# Fitting a helical minibinder to CheW

How can a helical binder cover exposed hydrophobic side chains while satisfying the charges and backbone groups scattered among them? That is the problem posed by this strand-and-loop surface of the chemotaxis protein CheW from a Methylobacteriaceae bacterium.

Target sequence: MSAGLANESSRRAASRSHEFVTISCADETFGLPVRAIRTVFRIERVTRVPRAPAEFVGLVNARGTIVPIFSLRRRLGLEPERAVVGALAIGLDRPGEAALLVDGVGDVVTLQGDLRVETPPHIGMARAGLISAVYRLDDRLLSILDIDALFRPYALSPVAA

Starting 88-residue minibinder: DDDDDEFRDVLYDVYDEAREYLQEFLENGDDDDEELLDEYAILFYELYLELVNAGDSEDREEIIEAARRKLERMREIAEEVLARRRRR

Backbone model:
């Protein structure tokens, strides 16, 4: 059995780095892992699904592929987006190829793993459940969205005809 | 494992076929068939939910059967919508 090559200097200096796209939602900024992003596009038309959860905006045709689209504003309990048509959406590399409606897409940042900090306890349980990690970024914190939690499925609401 | 991959592939194939029909409805018409198109959209969302929830393998055969029944109903809706449009 070969001993692992434990280079202490290499381990300390080479914390794994992670690339995130910054996204804006209202007055807040979040991160999404770059590897989870398939495409960025503008919404041209939306088909609504009756009785879908409020966070579900509808179905869109993204260059010949129909994908479900969810609103980040609505998922976070914020004031809904002013308009869906013309808004930016991020297509995600995951089952169903769902997309996330956002206010804006910013720069890519690269953050070392040792910049990761504990999620602040005052952030609230609802918000904390949507955050996978928090990193120090200069003199502020950048919350990384938990994509699986964002797209956690909800059953359709019963209809009372 | 390999059984999980096959299960997800079957669900994805059902979901992907359903998307093909929905593209046609969005591109070719809307008003006179609203109730049928609403039912189609509901069934499609339910297929999406089954696909994204496919990590639980306990009732795989039942899940696949339910998904195929939804697709069968969606095919019936598509055929009815197309038949209505030809009669107009």
């Amino acid at each position: 059995m070969s001993a692992g090559l434990a280079n202490e200097s290499s381990r300390r200096a080479a914390s794994r780095s992670h690339e995130f796209v910054t996204i804006s939602c209202a007055d807040e900024t979040f991160g999404l892992p770059v590897r989870a992003i398939r495409t960025v596009f503008r919404i041209e038309r939306v088909t609504r699904v009756p009785r879908a959860p409020a966070e579900f905006v509808g179905l869109v045709n993204a260059r010949g592929t129909i994908v479900p689209i969810f609103s980040l504003r609505r998922r976070l309990g914020l004031e809904p987006e002013r308009a869906v048509v013309g808004a930016l959406a991020i297509g995600l590399d995951r089952p169903g190829e769902a997309a996330l409606l956002v206010d804006g897409v910013g720069d890519v940042v690269t953050l070392q793993g040792d910049l990761r900090v504990e999620t602040p306890p005052h952030i609230g349980m609802a918000r904390a459940g949507l955050i996978s990690a928090v990193y120090r970024l200069d003199d502020r914190l950048l919350s990384i969205l938990d994509i699986d939690a964002l797209f956690r499925p909800y059953a359709l609401s019963p209809v009372a005809a | 494992d390999d059984d999980d991959d096959e299960f997800r592939d079957v669900l994805y194939d059902v979901y992907d076929e359903a998307r093909e029909y929905l593209q046609e409805f969005l591109e070719n018409g809307d008003d006179d068939d609203e109730e049928l198109l609403d039912e189609y959209a509901i069934l499609f969302y339910e297929l999406y939910l089954e696909l994204v929830n496919a990590g639980d393998s306990e009732d795989r055969e039942e899940i696949i059967e339910a998904a195929r029944r939804k697709l069968e109903r969606m095919r019936e809706i598509a055929e009815e919508v197309l038949a209505r449009r030809r009669r107009r």

All structures and binding changes here are computed, not measured. Each candidate modifies the working design, meaning the best so far, and its substitutions are kept only if it does better. Numbered residues belong to the binder unless assigned to CheW.

## Arg19→Gln, Gln23→Leu, Glu50→Asp

Together, Arg19→Gln, Gln23→Leu and Glu50→Asp are predicted to be advantageous, and they enter the working design. On helix 1, Gln19 keeps arginine's hydrogen bond to the backbone of CheW Ile66 but gives up a salt bridge to CheW Glu97. Leu23 lies against CheW Ile66, as glutamine did, and also reaches CheW Gly64. Position 50 makes no lasting contact either way. A better hydrophobic match at 23 is plausible, though no substitution is isolated.

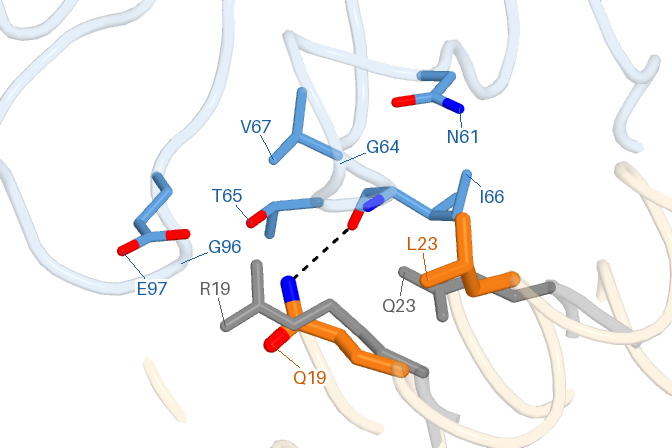
Arg19→Gln and Gln23→Leu, with old side chains gray and new ones orange, beside CheW Gly64, Ile66 and Glu97 in blue. Dashes in these pictures mark polar contacts in a single prediction; a bond that most other predictions lack is treated as absent in the text.

## Gln19→His, Leu23→Glu

Pairing Gln19→His with Leu23→Glu is computed to be strongly unfavorable. His19 preserves the backbone hydrogen bond, but Glu23 loses leucine's packing against CheW Ile66, and the salt bridges from Glu34 and Asp38 to CheW Arg48 disappear. A carboxylate may be costly beside this nonpolar patch.

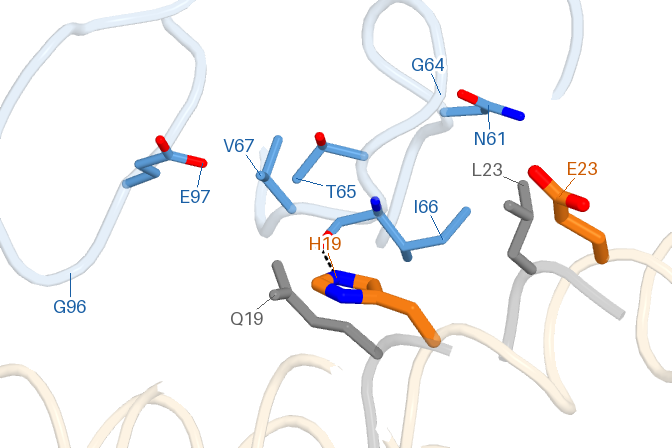
Gln19→His and Leu23→Glu near CheW Asn61, Gly64, Thr65 and Ile66.

## Gly29→Val, Tyr48→Phe

Gly29→Val with Tyr48→Phe is predicted to be damaging. Loop residue 29 loses its glancing contact with CheW Arg45. On helix 2, Phe48 stays against CheW Pro68 but trades CheW Phe70 for the target's Pro95 and Phe151. The contacts offer no clear cause; losing either glycine's flexibility or tyrosine's hydroxyl could matter.

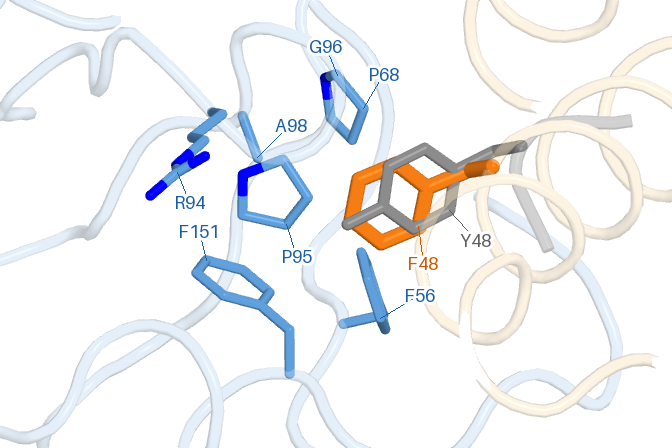
Tyr48→Phe among CheW Pro68, Pro95, Gly96 and Phe151.

## Tyr12→Leu, Gly29→Ala

Tyr12→Leu and Gly29→Ala are predicted to be tolerated, but bring no gain and are not kept. On helix 1, Tyr12 only grazes CheW Pro95, and leucine similarly grazes CheW Gly96. Ala29 has no persistent partner. Both positions appear peripheral.

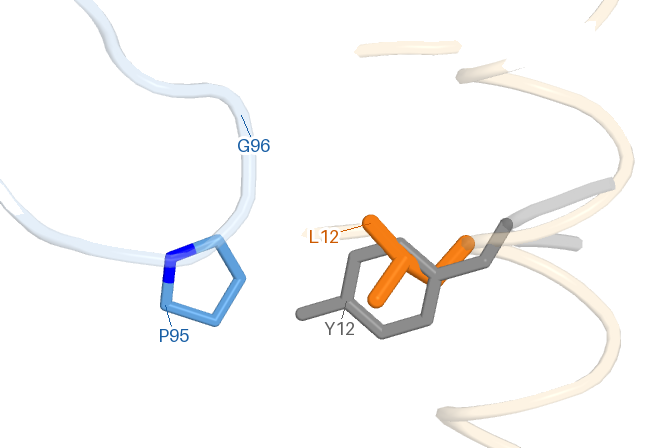
Tyr12→Leu beside CheW Pro95 and Gly96.

## Tyr15→Phe, Leu23→Val, Leu26→Lys

The combination of Tyr15→Phe, Leu23→Val and Leu26→Lys is predicted to be severely damaging. The binder cannot be placed reliably, so its new contacts are unknown. In the working design, Tyr15 hydrogen-bonds to the backbone of CheW Gly96, and both leucines cover CheW Ileine-rich surface at Ile66. Removing the hydroxyl, shortening one leucine and replacing the other with a charge may loosen helix 1 along its length.

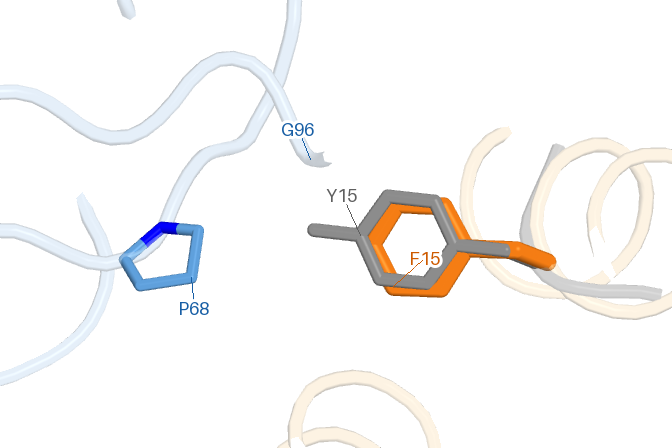
Tyr15→Phe overlaid on the working design's pose, near CheW Pro68 and Gly96.

## Tyr12→Ala, Tyr15→Trp, Tyr48→Trp

A candidate carrying Tyr12→Ala, Tyr15→Trp and Tyr48→Trp is computed to be neutral. Ala12 sheds a marginal contact, and Trp15 loses tyrosine's hydrogen bond and packing at CheW Gly96. Trp48 retains the old packing, reaches CheW Phe151 and hydrogen-bonds to the backbone of CheW Gly96 and Glu97. Gains and losses may cancel.

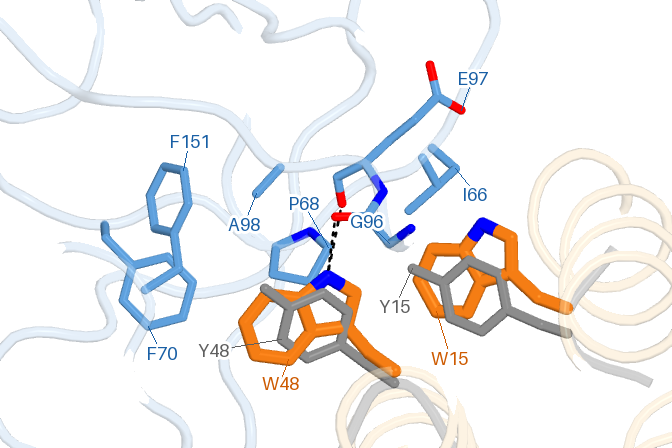
Tyr48→Trp and Tyr15→Trp with CheW Ile66, Pro68, Gly96 and Glu97.

## Gln19→Thr, Leu26→Val

Gln19→Thr plus Leu26→Val is computed to be highly unfavorable. Thr19 touches CheW Ile66 without glutamine's backbone hydrogen bond. Val26 leaves that isoleucine, while its own backbone bonds to CheW Arg45. Tyr15 also loses its bond to CheW Gly96. These shorter, β-branched residues probably lack the reach, and both are poorer helix formers.

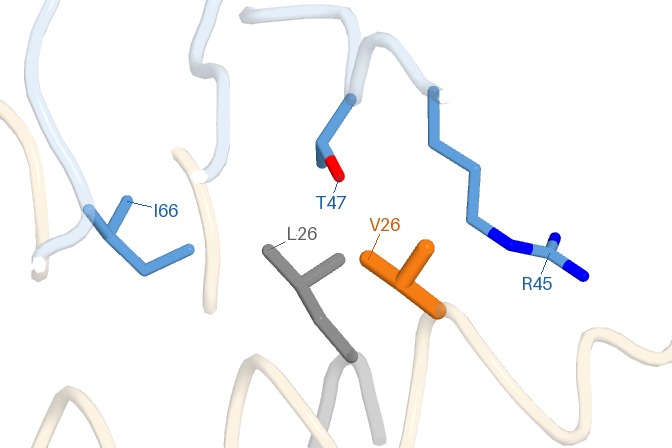
Leu26→Val near CheW Arg45, Thr47 and Ile66.

## Glu46→Gln, Asn53→Tyr

On helix 2, Glu46→Gln and Asn53→Tyr are predicted to be damaging together. Neither original residue holds a steady contact, nor does Gln46. Tyr53 gains hydrogen bonds to the backbone of CheW Phe151 and Arg152, while Tyr15 loses packing on CheW Gly96. The contacts do not readily explain the decline.

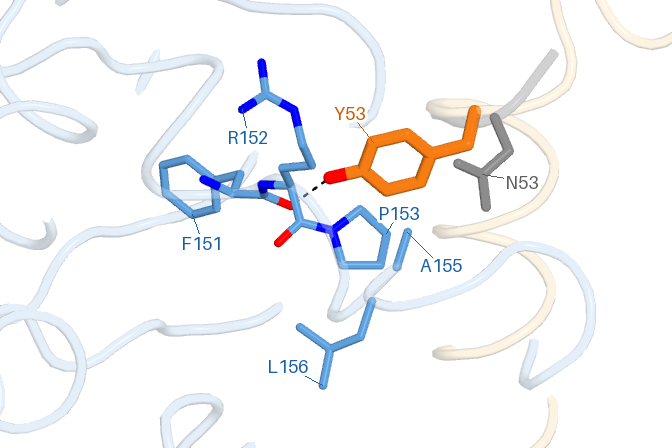
Asn53→Tyr beside CheW Phe151, Arg152 and Pro153.

## Phe44→Tyr, Glu46→Arg

Introducing Phe44→Tyr and Glu46→Arg is computed to be unfavorable. Tyr44 keeps phenylalanine's contact with CheW Leu59 and adds packing and a backbone hydrogen bond at CheW Ile66. Position 46, previously free, brushes CheW Val159. Burying a hydroxyl may cost more than its bond repays, but the arginine could also be responsible.

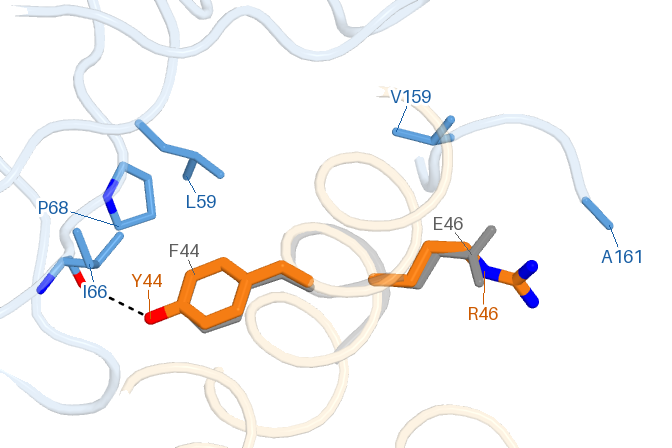
Phe44→Tyr and Glu46→Arg with CheW Leu59, Ile66 and Val159.

## Val52→Gln, Ala66→Glu

Val52→Gln with Ala66→Glu is computed to be favorable, and both join the working design. On helix 2, valine scarcely reaches CheW Pro95. Glutamine hydrogen-bonds to that proline's backbone and to CheW Arg94, and rests against CheW Pro153. Its longer, neutral side chain can both donate and accept hydrogen bonds, which seems to suit these loops. Position 66, on helix 3, stays off the interface, though an indirect contribution is possible.

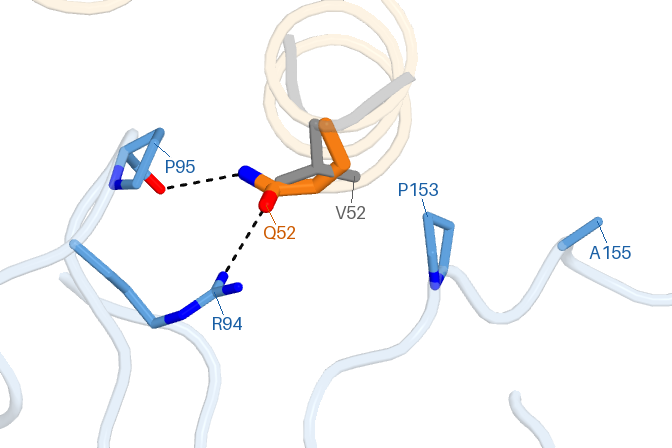
Val52→Gln among CheW Arg94, Pro95 and Pro153.

## Tyr15→Lys, Tyr48→Trp, Asp56→Glu

Tyr15→Lys, Tyr48→Trp and Asp56→Glu are predicted to be tolerated, leaving the working design unchanged. Lys15 abandons tyrosine's contacts with CheW Gly96, while Trp48 adds bonds to the backbone of CheW Gly96 and Glu97. Position 56 remains out of contact. Tryptophan may be taking over the hold on this loop.

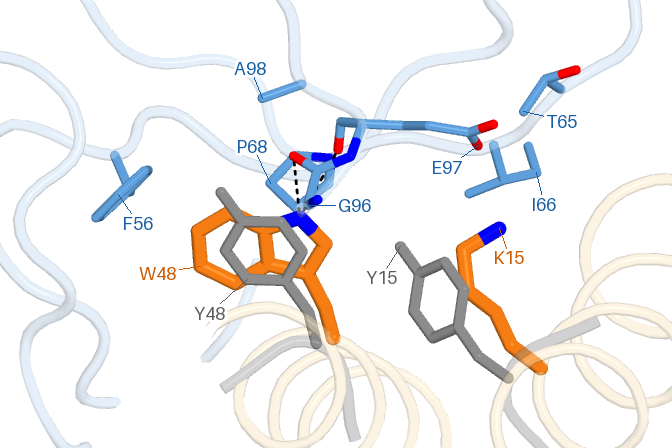
Tyr48→Trp and Tyr15→Lys near CheW Thr65, Ile66, Gly96 and Glu97.

## Ile42→Thr, Tyr48→Trp, Asp56→Glu

Essentially no change is computed for Ile42→Thr, Tyr48→Trp and Asp56→Glu. Ile42 sits against CheW Pro50 and Leu156, whereas the smaller, more polar threonine only skims CheW Val49 and Pro50. Trp48 gains a backbone bond at CheW Glu97 and broader packing, perhaps compensating. Glu56 again has no steady partner.

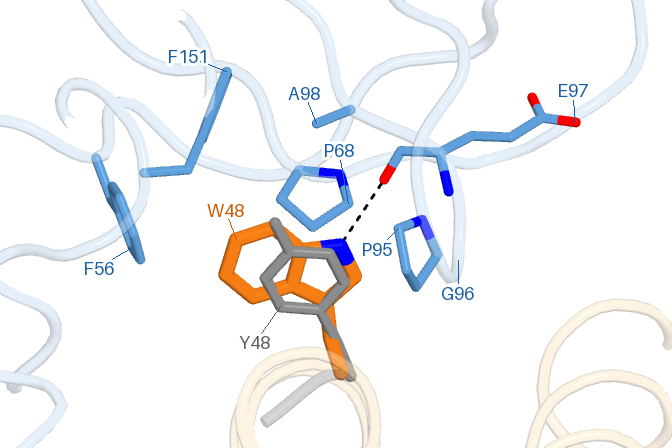
Tyr48→Trp among CheW Phe56, Pro68, Glu97 and Phe151.

## Phe44→Val, Leu49→Trp, Gln52→Asp

Combining Phe44→Val, Leu49→Trp and Gln52→Asp is predicted to be very damaging. Val44 keeps CheW Leu59 but no longer reaches CheW Ile66. Asp52 replaces glutamine's hydrogen bonds and packing with a salt bridge to CheW Arg94. Trp49 adds CheW Phe70 and Phe151 to leucine's contacts, while Tyr15 leaves CheW Gly96. Shorter side chains at 44 and 52, with extra bulk between them, may upset the fit.

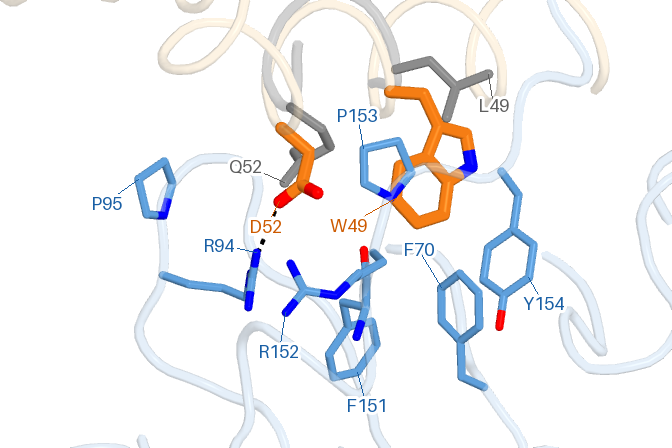
Leu49→Trp and Gln52→Asp beside CheW Phe70, Arg94, Phe151 and Pro153.

## Leu26→Glu, Ala41→His, Glu46→Val

The set Leu26→Glu, Ala41→His and Glu46→Val is computed to be unfavorable. Glu26 still touches CheW Ile66 and gains a salt bridge to CheW Arg45 and a hydrogen bond to CheW Asn61. His41 extends alanine's contact with CheW Val49 to the target's Thr47 and Leu59, and Val46 loses a faint touch on CheW Leu156. However, Leu37 leaves CheW Thr47 and Asp38 loses its salt bridge to CheW Arg48, suggesting that the new contacts displace existing ones.

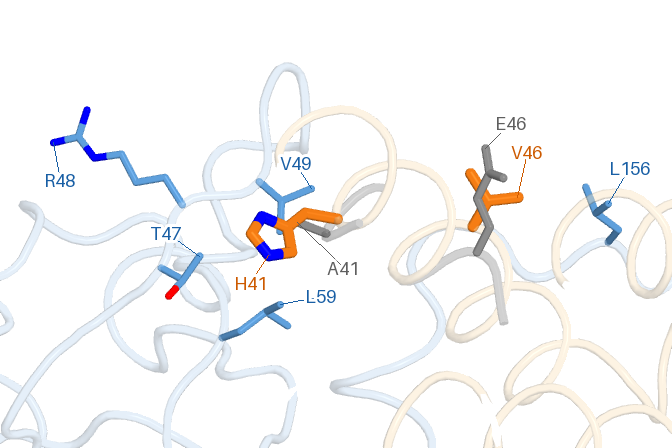
Ala41→His and Glu46→Val with CheW Thr47, Val49, Leu59 and Leu156.

## Leu22→Met, Phe44→Trp, Tyr45→Gln

Leu22→Met, Phe44→Trp and Tyr45→Gln are predicted to be severely damaging as a group. No trustworthy bound arrangement emerges. Beforehand, Leu22 and Phe44 both meet CheW Ile66, while Tyr45 covers CheW Val49, Phe56 and Leu156 and bonds to the backbone of CheW Tyr154. Removing that ring while enlarging its neighbor plausibly disrupts the interface's center.

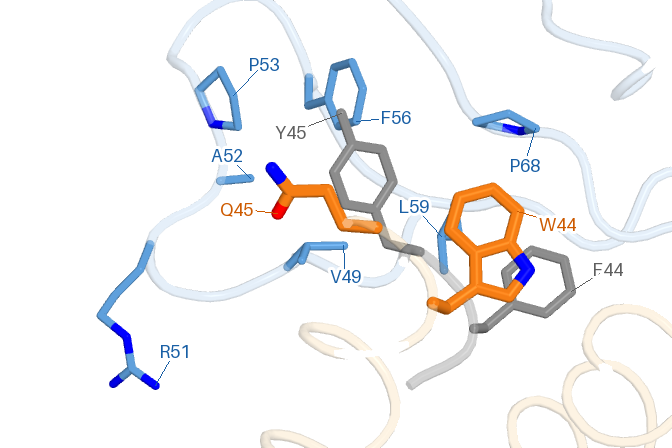
Tyr45→Gln and Phe44→Trp overlaid on the working design's pose, near CheW Val49, Phe56 and Leu59.

## Tyr48→Trp, Ala83→Arg

Tyr48→Trp with Ala83→Arg is predicted to be tolerated, without improvement. Trp48 keeps tyrosine's packing, adds CheW Ala98 and bonds to the backbone of CheW Glu97. Position 83, on helix 3, has no steady contact before or after. Tryptophan therefore looks roughly equivalent to tyrosine, so its earlier companions may simply have cost little.

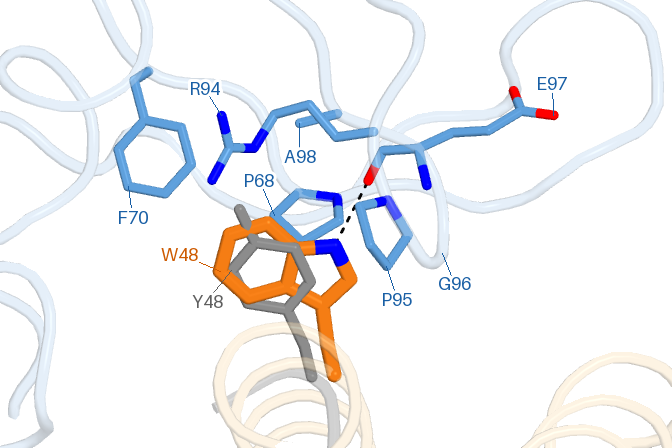
Tyr48→Trp near CheW Pro68, Phe70, Glu97 and Ala98.

## What CheW wants from a binder

The best design overall carries Arg19→Gln, Gln23→Leu, Glu50→Asp, Val52→Gln and Ala66→Glu. It is computed to be far more favorable than the start, with a confidently predicted interface.

Final sequence: DDDDDEFRDVLYDVYDEAQEYLLEFLENGDDDDEELLDEYAILFYELYLDLQNAGDSEDREEIIEEARRKLERMREIAEEVLARRRRR

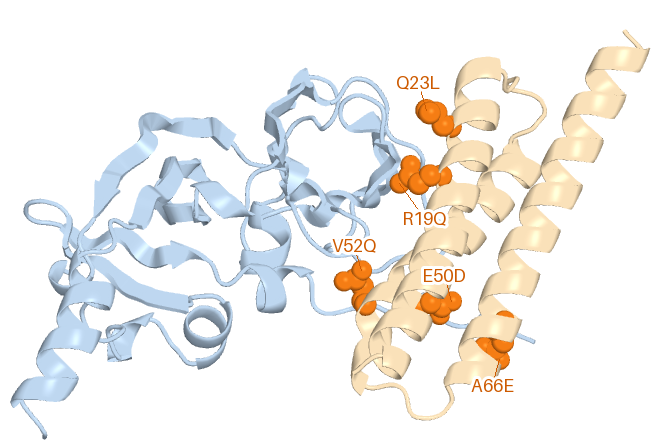
The final complex, with CheW pale blue, the binder pale orange and side chains that differ from the start as orange spheres.

The predictions favor hydrophobic cover for CheW Ile66 from Leu22, Leu23, Leu26 and Phe44. Helix 2 extends that surface through Tyr45, Leu49 and a tyrosine or tryptophan at 48. Around it, they favor long, neutral hydrogen-bonding side chains, Gln19 and Gln52, that reach the target's backbone. Position 12 appears permissive, and positions 15 and 42 accept changes at least alongside Trp48.

Because substitutions come in groups, the warnings are inferences. The predictions disfavor shortening or charging the leucines at 23 and 26, shrinking 19, 44 or 52, and removing the ring at 45. They also give no reason to chase extra contacts alone, since candidates with new bonds from Glu26, Tyr44 or Tyr53 all fare worse.